A lone tryptophan, set in a loop just after an isoleucine and a glutamate, is the landmark of this target, an RVP_2 domain-containing protein from Ensete ventricosum. Every structure and binding verdict here comes from computation, not experiment.

Target sequence: MKVGGLLKHQPITVLIDTGSTNNFMNSKVATRMALHIKVCIKFDVKVVDSQILKCDQRCTQVKLLLQDQEIIVDFFLLPLDDYETLLGIEWLTTLGNVS

Starting 94-residue minibinder: ESLFEKFFKKVGKRGSFSSDDFIMALIFLFHSMKKEPSRNRKKSLIREFFRLLEEMRPKNPKEFRTDVEKFAKALPDFADVIFREFRDFLKKLQ

Here is the predicted structure of the unmutated complex.
Amino acid sequence: MKVGGLLKHQPITVLIDTGSTNNFMNSKVATRMALHIKVCIKFDVKVVDSQILKCDQRCTQVKLLLQDQEIIVDFFLLPLDDYETLLGIEWLTTLGNVS
Amino acid sequence: ESLFEKFFKKVGKRGSFSSDDFIMALIFLFHSMKKEPSRNRKKSLIREFFRLLEEMRPKNPKEFRTDVEKFAKALPDFADVIFREFRDFLKKLQ
């Protein structure tokens, strides 16, 4: 499911994927929006076609306006060209430590 | 007032409730539960969610099953409450 949202008052496309365990943002979008980028411990993210990408950056407490409701979301940054942002259901109990 | 309560009020004024609306409502329920530190208060949010969903009188409530199952898998400590409330919700609409 694809919906429009606002981030820092700018339109963005949000892909809703209830099967995803994490929220992701294209690294180029984070830069374009001038978000504060934090370094995190590297971990592997499996993407389409068995390609493994390394994620070592995140944006925390990002305010996203969806359906006129403001939510606060943490995003992991990936160099994904297919989507600007992806919202999954965050599974803190199933993710384990990301260290 | 929770994010999903505000959303349900907005959608209720439209007079229709789609499968996409349900997915969005689940996202708002999840984010409401994240803010709530108490396990019992999280359970109350789940019960209130399904009570409000019942009031929406969705046309095809069985279509929500796959998304409810994914949601419950993401929250194993609350899966029994989620499935019980969904089962009761389906019963009341049929």
């Amino acid at each position: 499911m694809k919906v429009g949202g606002l981030l820092k008052h700018q339109p963005i496309t949000v892909l809703i994927d209830t099967g995803s365990t994490n929220n992701f943002m294209n690294s180029k979008v984070a830069t374009r929006m001038a978000l504060h980028i934090k370094v995190c411990i590297k971990f592997d993210v499996k993407v389409v076609d068995s390609q493994i990408l390394k994620c070592d950056q995140r944006c925390t407490q990002v305010k996203l306006l969806l359906q006129d409701q403001e939510i606060i979301v943490d995003f992991f940054l990936l160099p994904l060209d297919d989507y600007e942002t992806l919202l999954g259901i965050e599974w803190l109990t199933t993710l384990g430590n990301v260290s | 007032e929770s994010l999903f309560e505000k959303f349900f009020k907005k959608v209720g004024k439209r007079g229709s409730f789609s499968s996409d609306d349900f997915i969005m409502a689940l996202i708002f329920l999840f984010h409401s539960m994240k803010k709530e530190p108490s396990r019992n208060r999280k359970k109350s949010l789940i019960r209130e969610f399904f009570r409000l969903l019942e009031e929406m009188r969705p046309k095809n409530p069985k279509e929500f099953r796959t998304d409810v199952e994914k949601f419950a898998k993401a929250l194993p400590d609350f899966a029994d409450v989620i499935f019980r409330e969904f089962r009761d919700f389906l019963k009341k609409l049929q």

At the outset, the binder's second helix lays Ile23, Met24, Ile27 and Phe28 across a largely hydrophobic patch that includes target Met1, Ile16, Leu66 and Ile71. Its first helix meets target Gln67, Asp68 and Gln69. Each mutant is built on, and compared with, the best design so far: the incumbent.

Here F30Q with K42R is examined, and predicted binding is enhanced. Phe30 in helix 2 had no lasting contact, whereas Gln30 rests against target Ile89 and Trp91 and hydrogen-bonds to the backbone of Glu90 and Trp91. Arg42 only grazes target Val98, and the pose shifts. An amide plausibly suits exposed loop backbone, though neither swap is tested alone. Both carry forward.

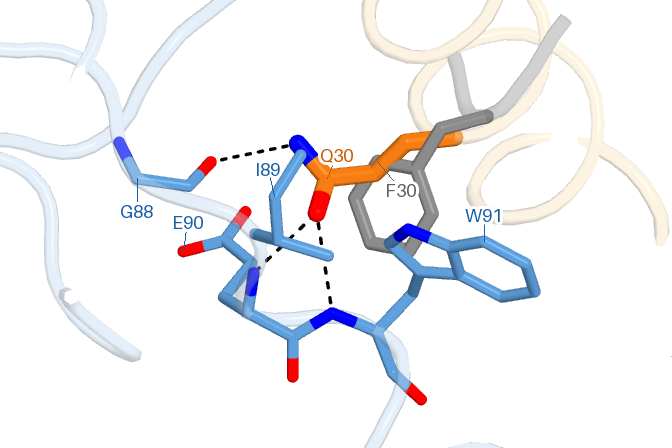
F30Q, with the old side chain gray, the new one orange, and target Gly88 to Trp91 blue. The close-ups each come from a single predicted structure, whose polar contacts are dashed; the text counts only contacts that most of the models share.

Flagging D20F with H31F: probably far looser than the incumbent. In helix 2, Asp20 lay against target Met1 and His31 against Ile71. With both phenylalanines, the binder cannot be placed reliably, so no new contacts explain the loss.

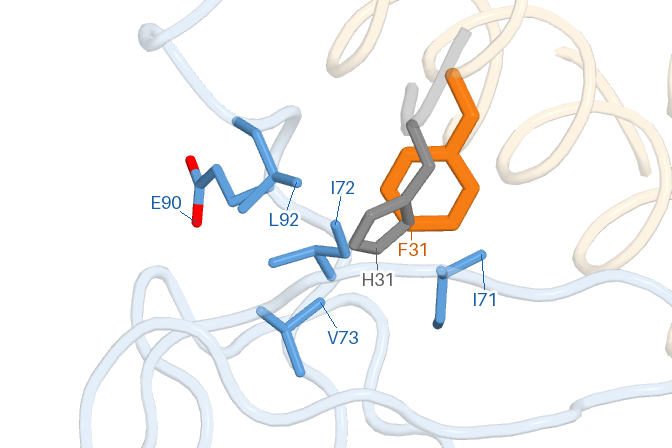
H31F near target Ile71, Ile72, Glu90 and Leu92.

Carrying P37S and D67H, the binder is greatly improved in predicted binding. His67 in helix 4 hydrogen-bonds to target Thr18, where Asp67 had no stable partner, and loop residue Ser37 newly brushes target Gly96. Binder Pro76 takes over from Gln30 and Met33 against target Trp91. Anchoring helix 4 may explain the gain, but the swaps are not separated. Both are kept.

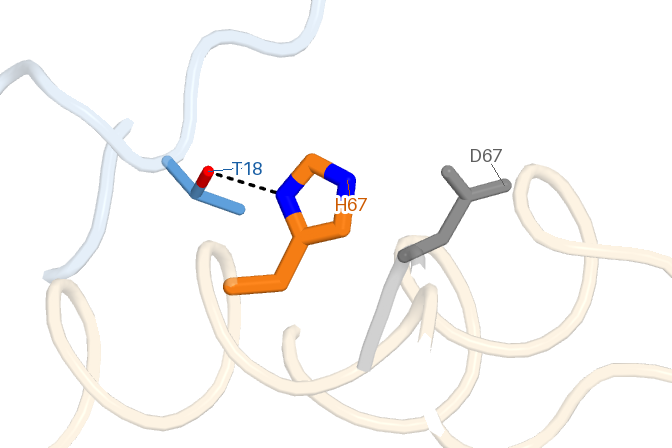
D67H beside target Thr18, with the old binder overlaid on the new pose.

The binder with K70N should bind the target more avidly than the incumbent. Lys70 in helix 4 already touched target Thr18 and Gly19. Asn70 keeps that contact and adds a hydrogen bond to Thr18, against which binder His67 now also settles. A short amide seems well matched to this loop, and the swap joins the incumbent.

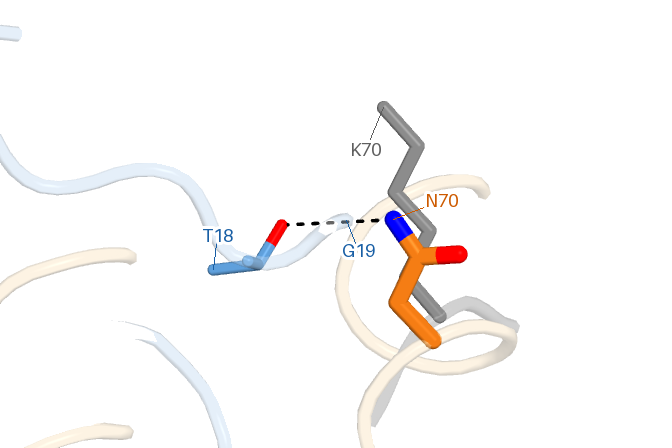
K70N beside target Thr18 and Gly19.

Here Q30I with F71S is examined, and predicted binding is sharply diminished. Ile30 touches target Ile89, Trp91 and Leu92, but cannot make glutamine's hydrogen bond to the Glu90 backbone. Ser71 in helix 4 hardly reaches target Ile89, which Phe71 covered. Binder Lys34 also loses its salt bridge to target Glu90 and its bond to the Ile72 backbone. The added hydrophobic contact apparently cannot repay these losses.

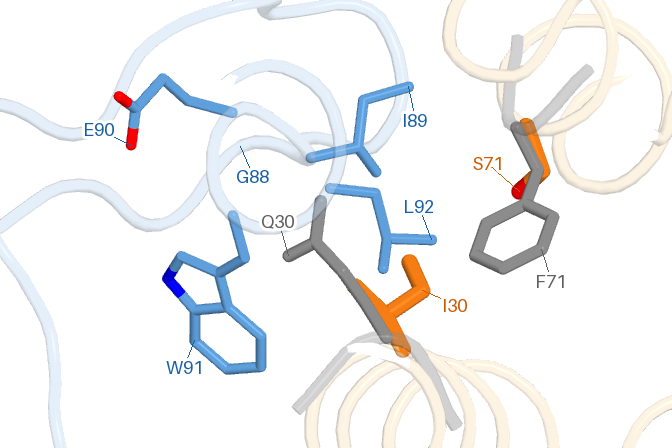
Q30I and F71S around target Gly88 to Leu92.

Flagging K73T: probably indistinguishable from the incumbent. Lys73 in helix 4 only skimmed target Trp91, and Thr73 makes no lasting contact, so little seems at stake. The incumbent stays.

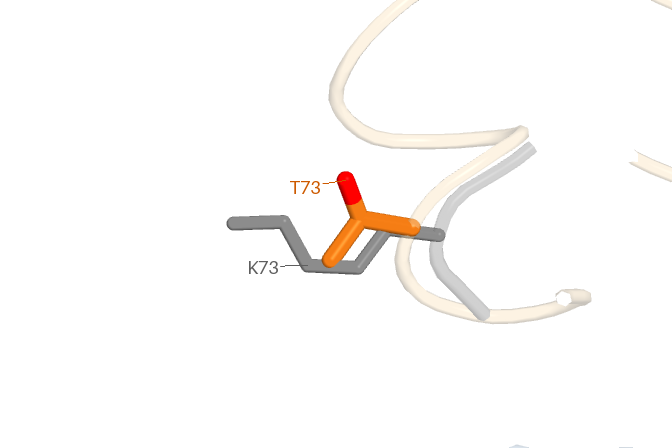
K73T, with no target residue near enough to draw.

Carrying I27V and Q30R, the binder is severely impaired in predicted binding. Ile27 sat on target Ile16 and Gln30 bonded to the Glu90 backbone, but the mutant yields no trustworthy pose. A long, charged arginine may fit poorly where the amide sat, though this pair alone cannot assign blame.

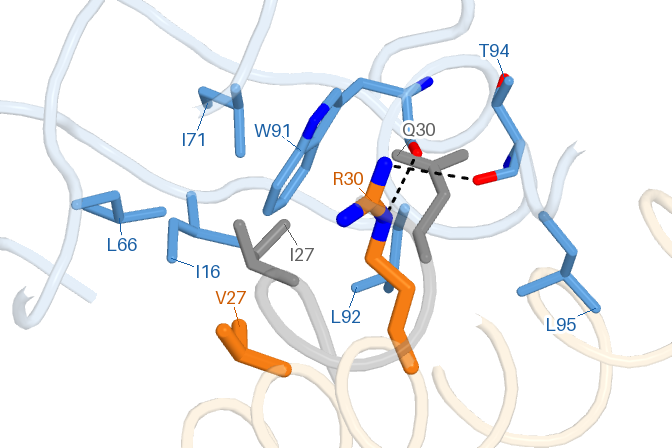
Q30R and I27V near target Ile16, Leu66, Trp91 and Leu92.

The binder with I27V and R39F should bind about as avidly as the incumbent. Val27 still reaches target Ile16, while position 39 in helix 3 trades glancing contact with target Leu95 and Asn97 for a brush with Thr94. Valine's acceptance here points to Arg30 as the likelier problem in the previous mutant. Neither swap is kept.

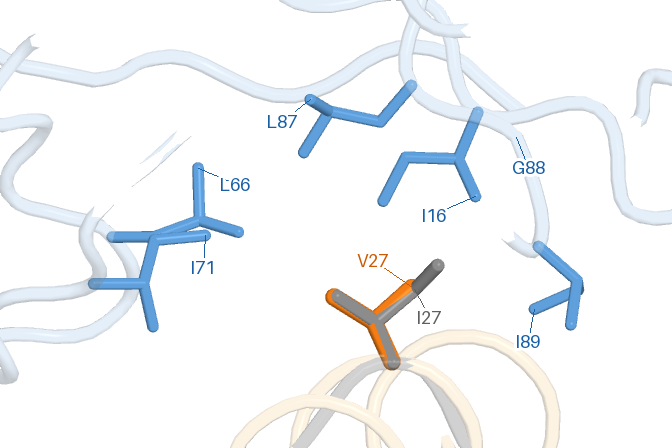
I27V among target Ile16, Leu66, Ile71 and Ile89.

Here D20S is examined, and predicted binding is essentially unaffected. Ser20 meets target Met1 as aspartate did, although binder Met24 slips off target Leu66. The negative charge appears dispensable, but the incumbent stands.

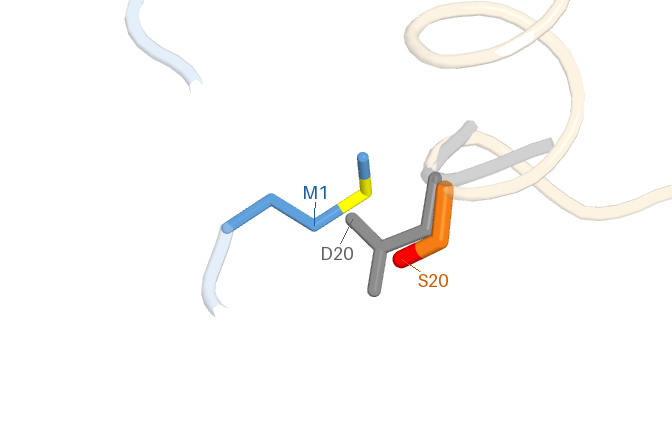
D20S beside target Met1.

Flagging K6T: probably on a par with the incumbent. Threonine in helix 1 preserves lysine's contact with target Gln69, suggesting that neither length nor charge is needed. Binder Met24 again leaves target Leu66 without evident cost. The swap is set aside.

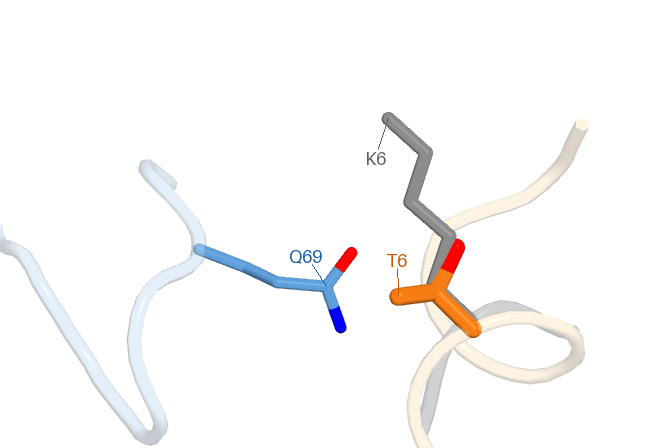
K6T beside target Gln69.

Carrying K10L, the binder is predicted to be greatly impaired relative to the incumbent. Lys10, a turn further along helix 1, formed a salt bridge with target Asp68. Leucine cannot pair with a carboxylate, and no dependable pose emerges. Because this swap comes alone, it suggests that the charge pair is an important anchor.

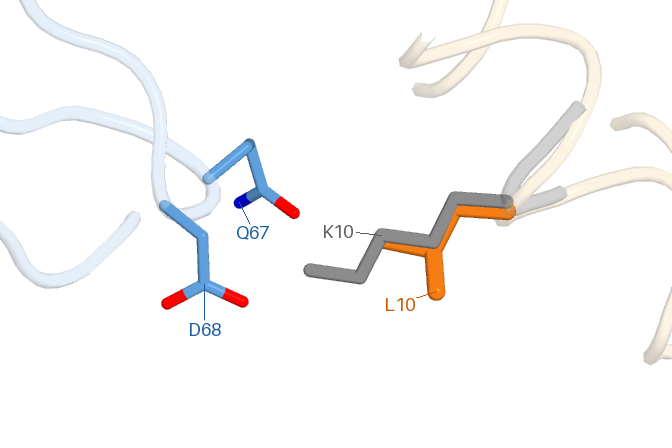
K10L near target Gln67 and Asp68, with the mutant overlaid on the earlier pose.

The binder with N70Q and F71I should bind less avidly than the incumbent. Gln70 retains the contacts with target Thr18 and Gly19, hydrogen bond included, and Ile71 still meets Ile89. However, binder His67 no longer nestles against Thr18. Altered side-chain shapes may loosen the fit of helix 4, though the contacts explain little.

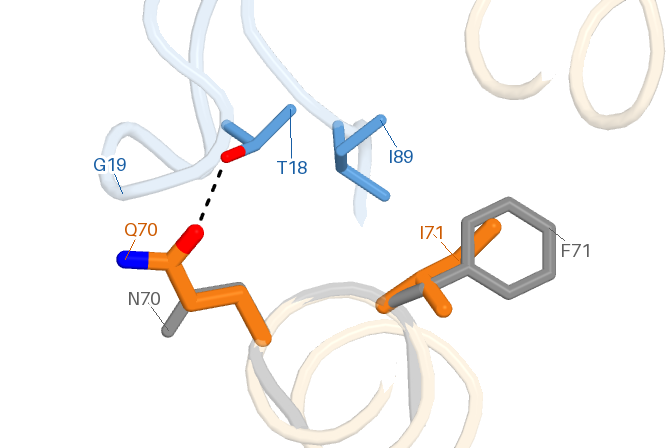
N70Q and F71I beside target Thr18, Gly19 and Ile89.

Here F7L with A74Y is examined, and predicted binding is strongly diminished. Leu7 only grazes target Gln67 and Gln69, whereas Phe7 leaned on Gln67. Tyr74 extends alanine's contact with target Ile89 to Thr21 and Trp91, yet binder Asn70 and Lys34 lose their hydrogen bonds to Thr18 and Ile72. The bulky ring may displace helix 4, the smaller leucine may loosen helix 1, or both.

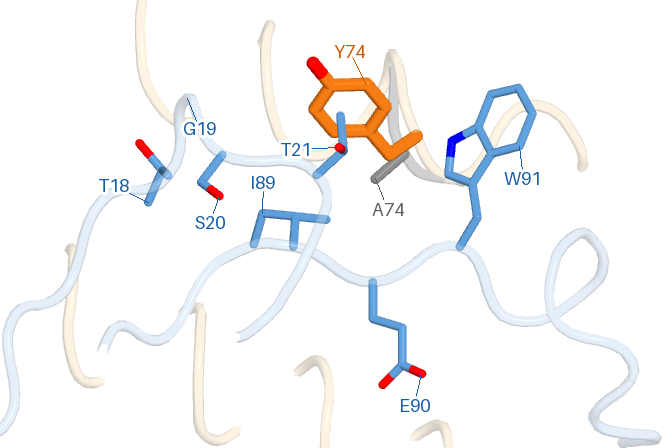
A74Y near target Thr18, Thr21, Ile89 and Trp91.

Flagging R42V: probably no tighter or looser than the incumbent. Arg42 in helix 3 has come to rest on target Leu95, a contact valine gives up. Binder Lys34 also loses its bond to the target's Ile72 backbone, so neither interaction seems essential. Arg42 remains.

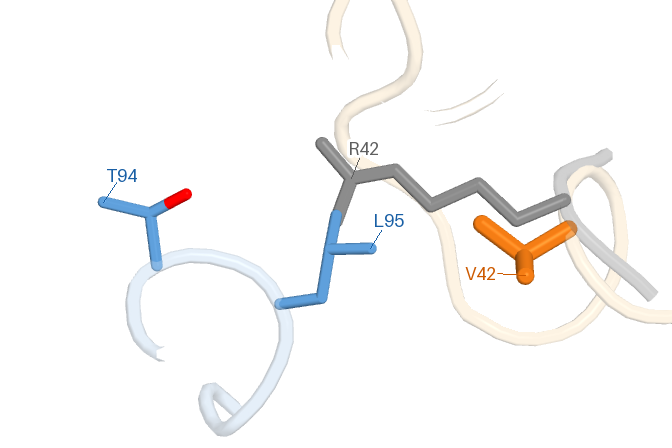
R42V near target Thr94 and Leu95.

Carrying L3G and D77Y, the binder is heavily impaired in modelled binding. Gly3 keeps the backbone hydrogen bond to target Gln69 but lacks leucine's side-chain contact. Loop position 77 shifts its light touch from target Thr93 to Leu95. The pose moves, and binder His67 loses its bond to target Thr18. Glycine might destabilize helix 1, but either swap could be responsible.

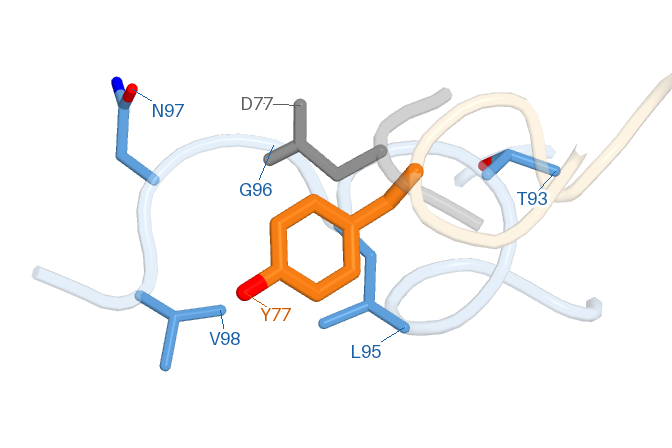
D77Y near target Thr93, Leu95 and Asn97.

The binder with A74I and D77H should bind far less avidly than the incumbent. Ile74 leaves alanine's seat on target Ile89 and scarcely reaches Thr18, while His77 merely brushes Ile89 and Thr93. The binder repositions, breaking the salt bridge from its Lys34 to target Glu90. Crowding at position 74 would fit both this result and the tyrosine one, though each came with a second swap.

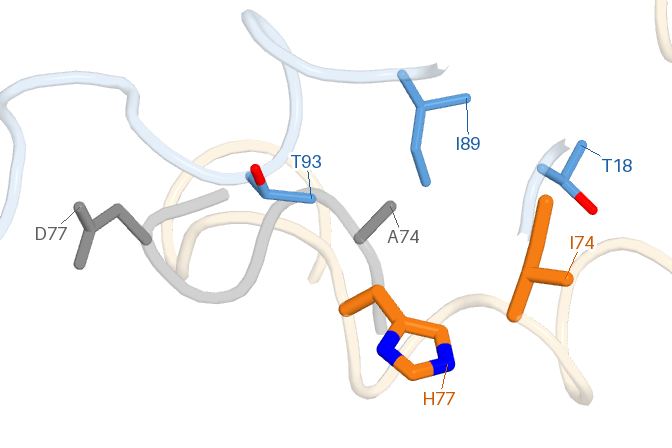
A74I and D77H near target Thr18, Ile89 and Thr93, with the old binder overlaid on the new pose.

The best design overall carries F30Q, P37S, K42R, D67H and K70N. It has a confidently modelled interface and is predicted to bind far better than the start.

Final sequence: ESLFEKFFKKVGKRGSFSSDDFIMALIFLQHSMKKESSRNRRKSLIREFFRLLEEMRPKNPKEFRTHVENFAKALPDFADVIFREFRDFLKKLQ

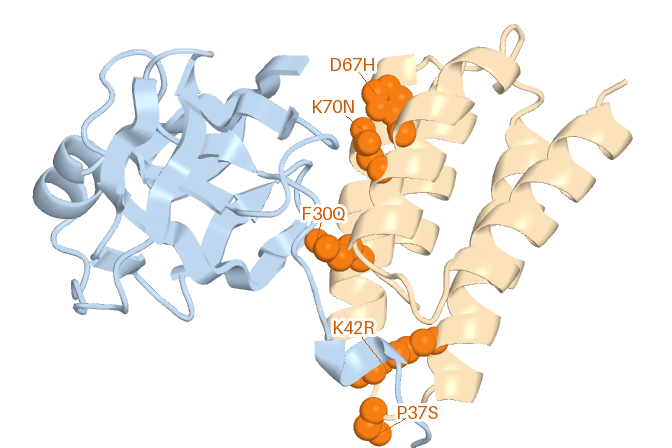
The final complex, with the target pale blue, the binder pale orange and the changed side chains as orange spheres.

The predictions favor a hydrophobic center bordered by well-placed polar groups. Binder Ile23, Met24, Ile27 and Phe28 cover the patch around target Ile16 and Leu66, while Phe71 and a small Ala74 meet target Ile89, and Pro76 meets Trp91. Around them, the favored binder offers Lys10 to target Asp68, Gln30 and Lys34 to the backbone and carboxylate of Glu90, and His67 and Asn70 to Thr18. Single swaps support Lys10 and Asn70 most directly, while binder positions 6, 20, 42 and 73 tolerate the replacements tried.

The predictions argue against losing the charge at binder position 10. Less certainly, since these swaps came in pairs, they also disfavor replacing the amide at 30, shrinking positions 3, 7 or 71, enlarging 74, or placing phenylalanines at both 20 and 31.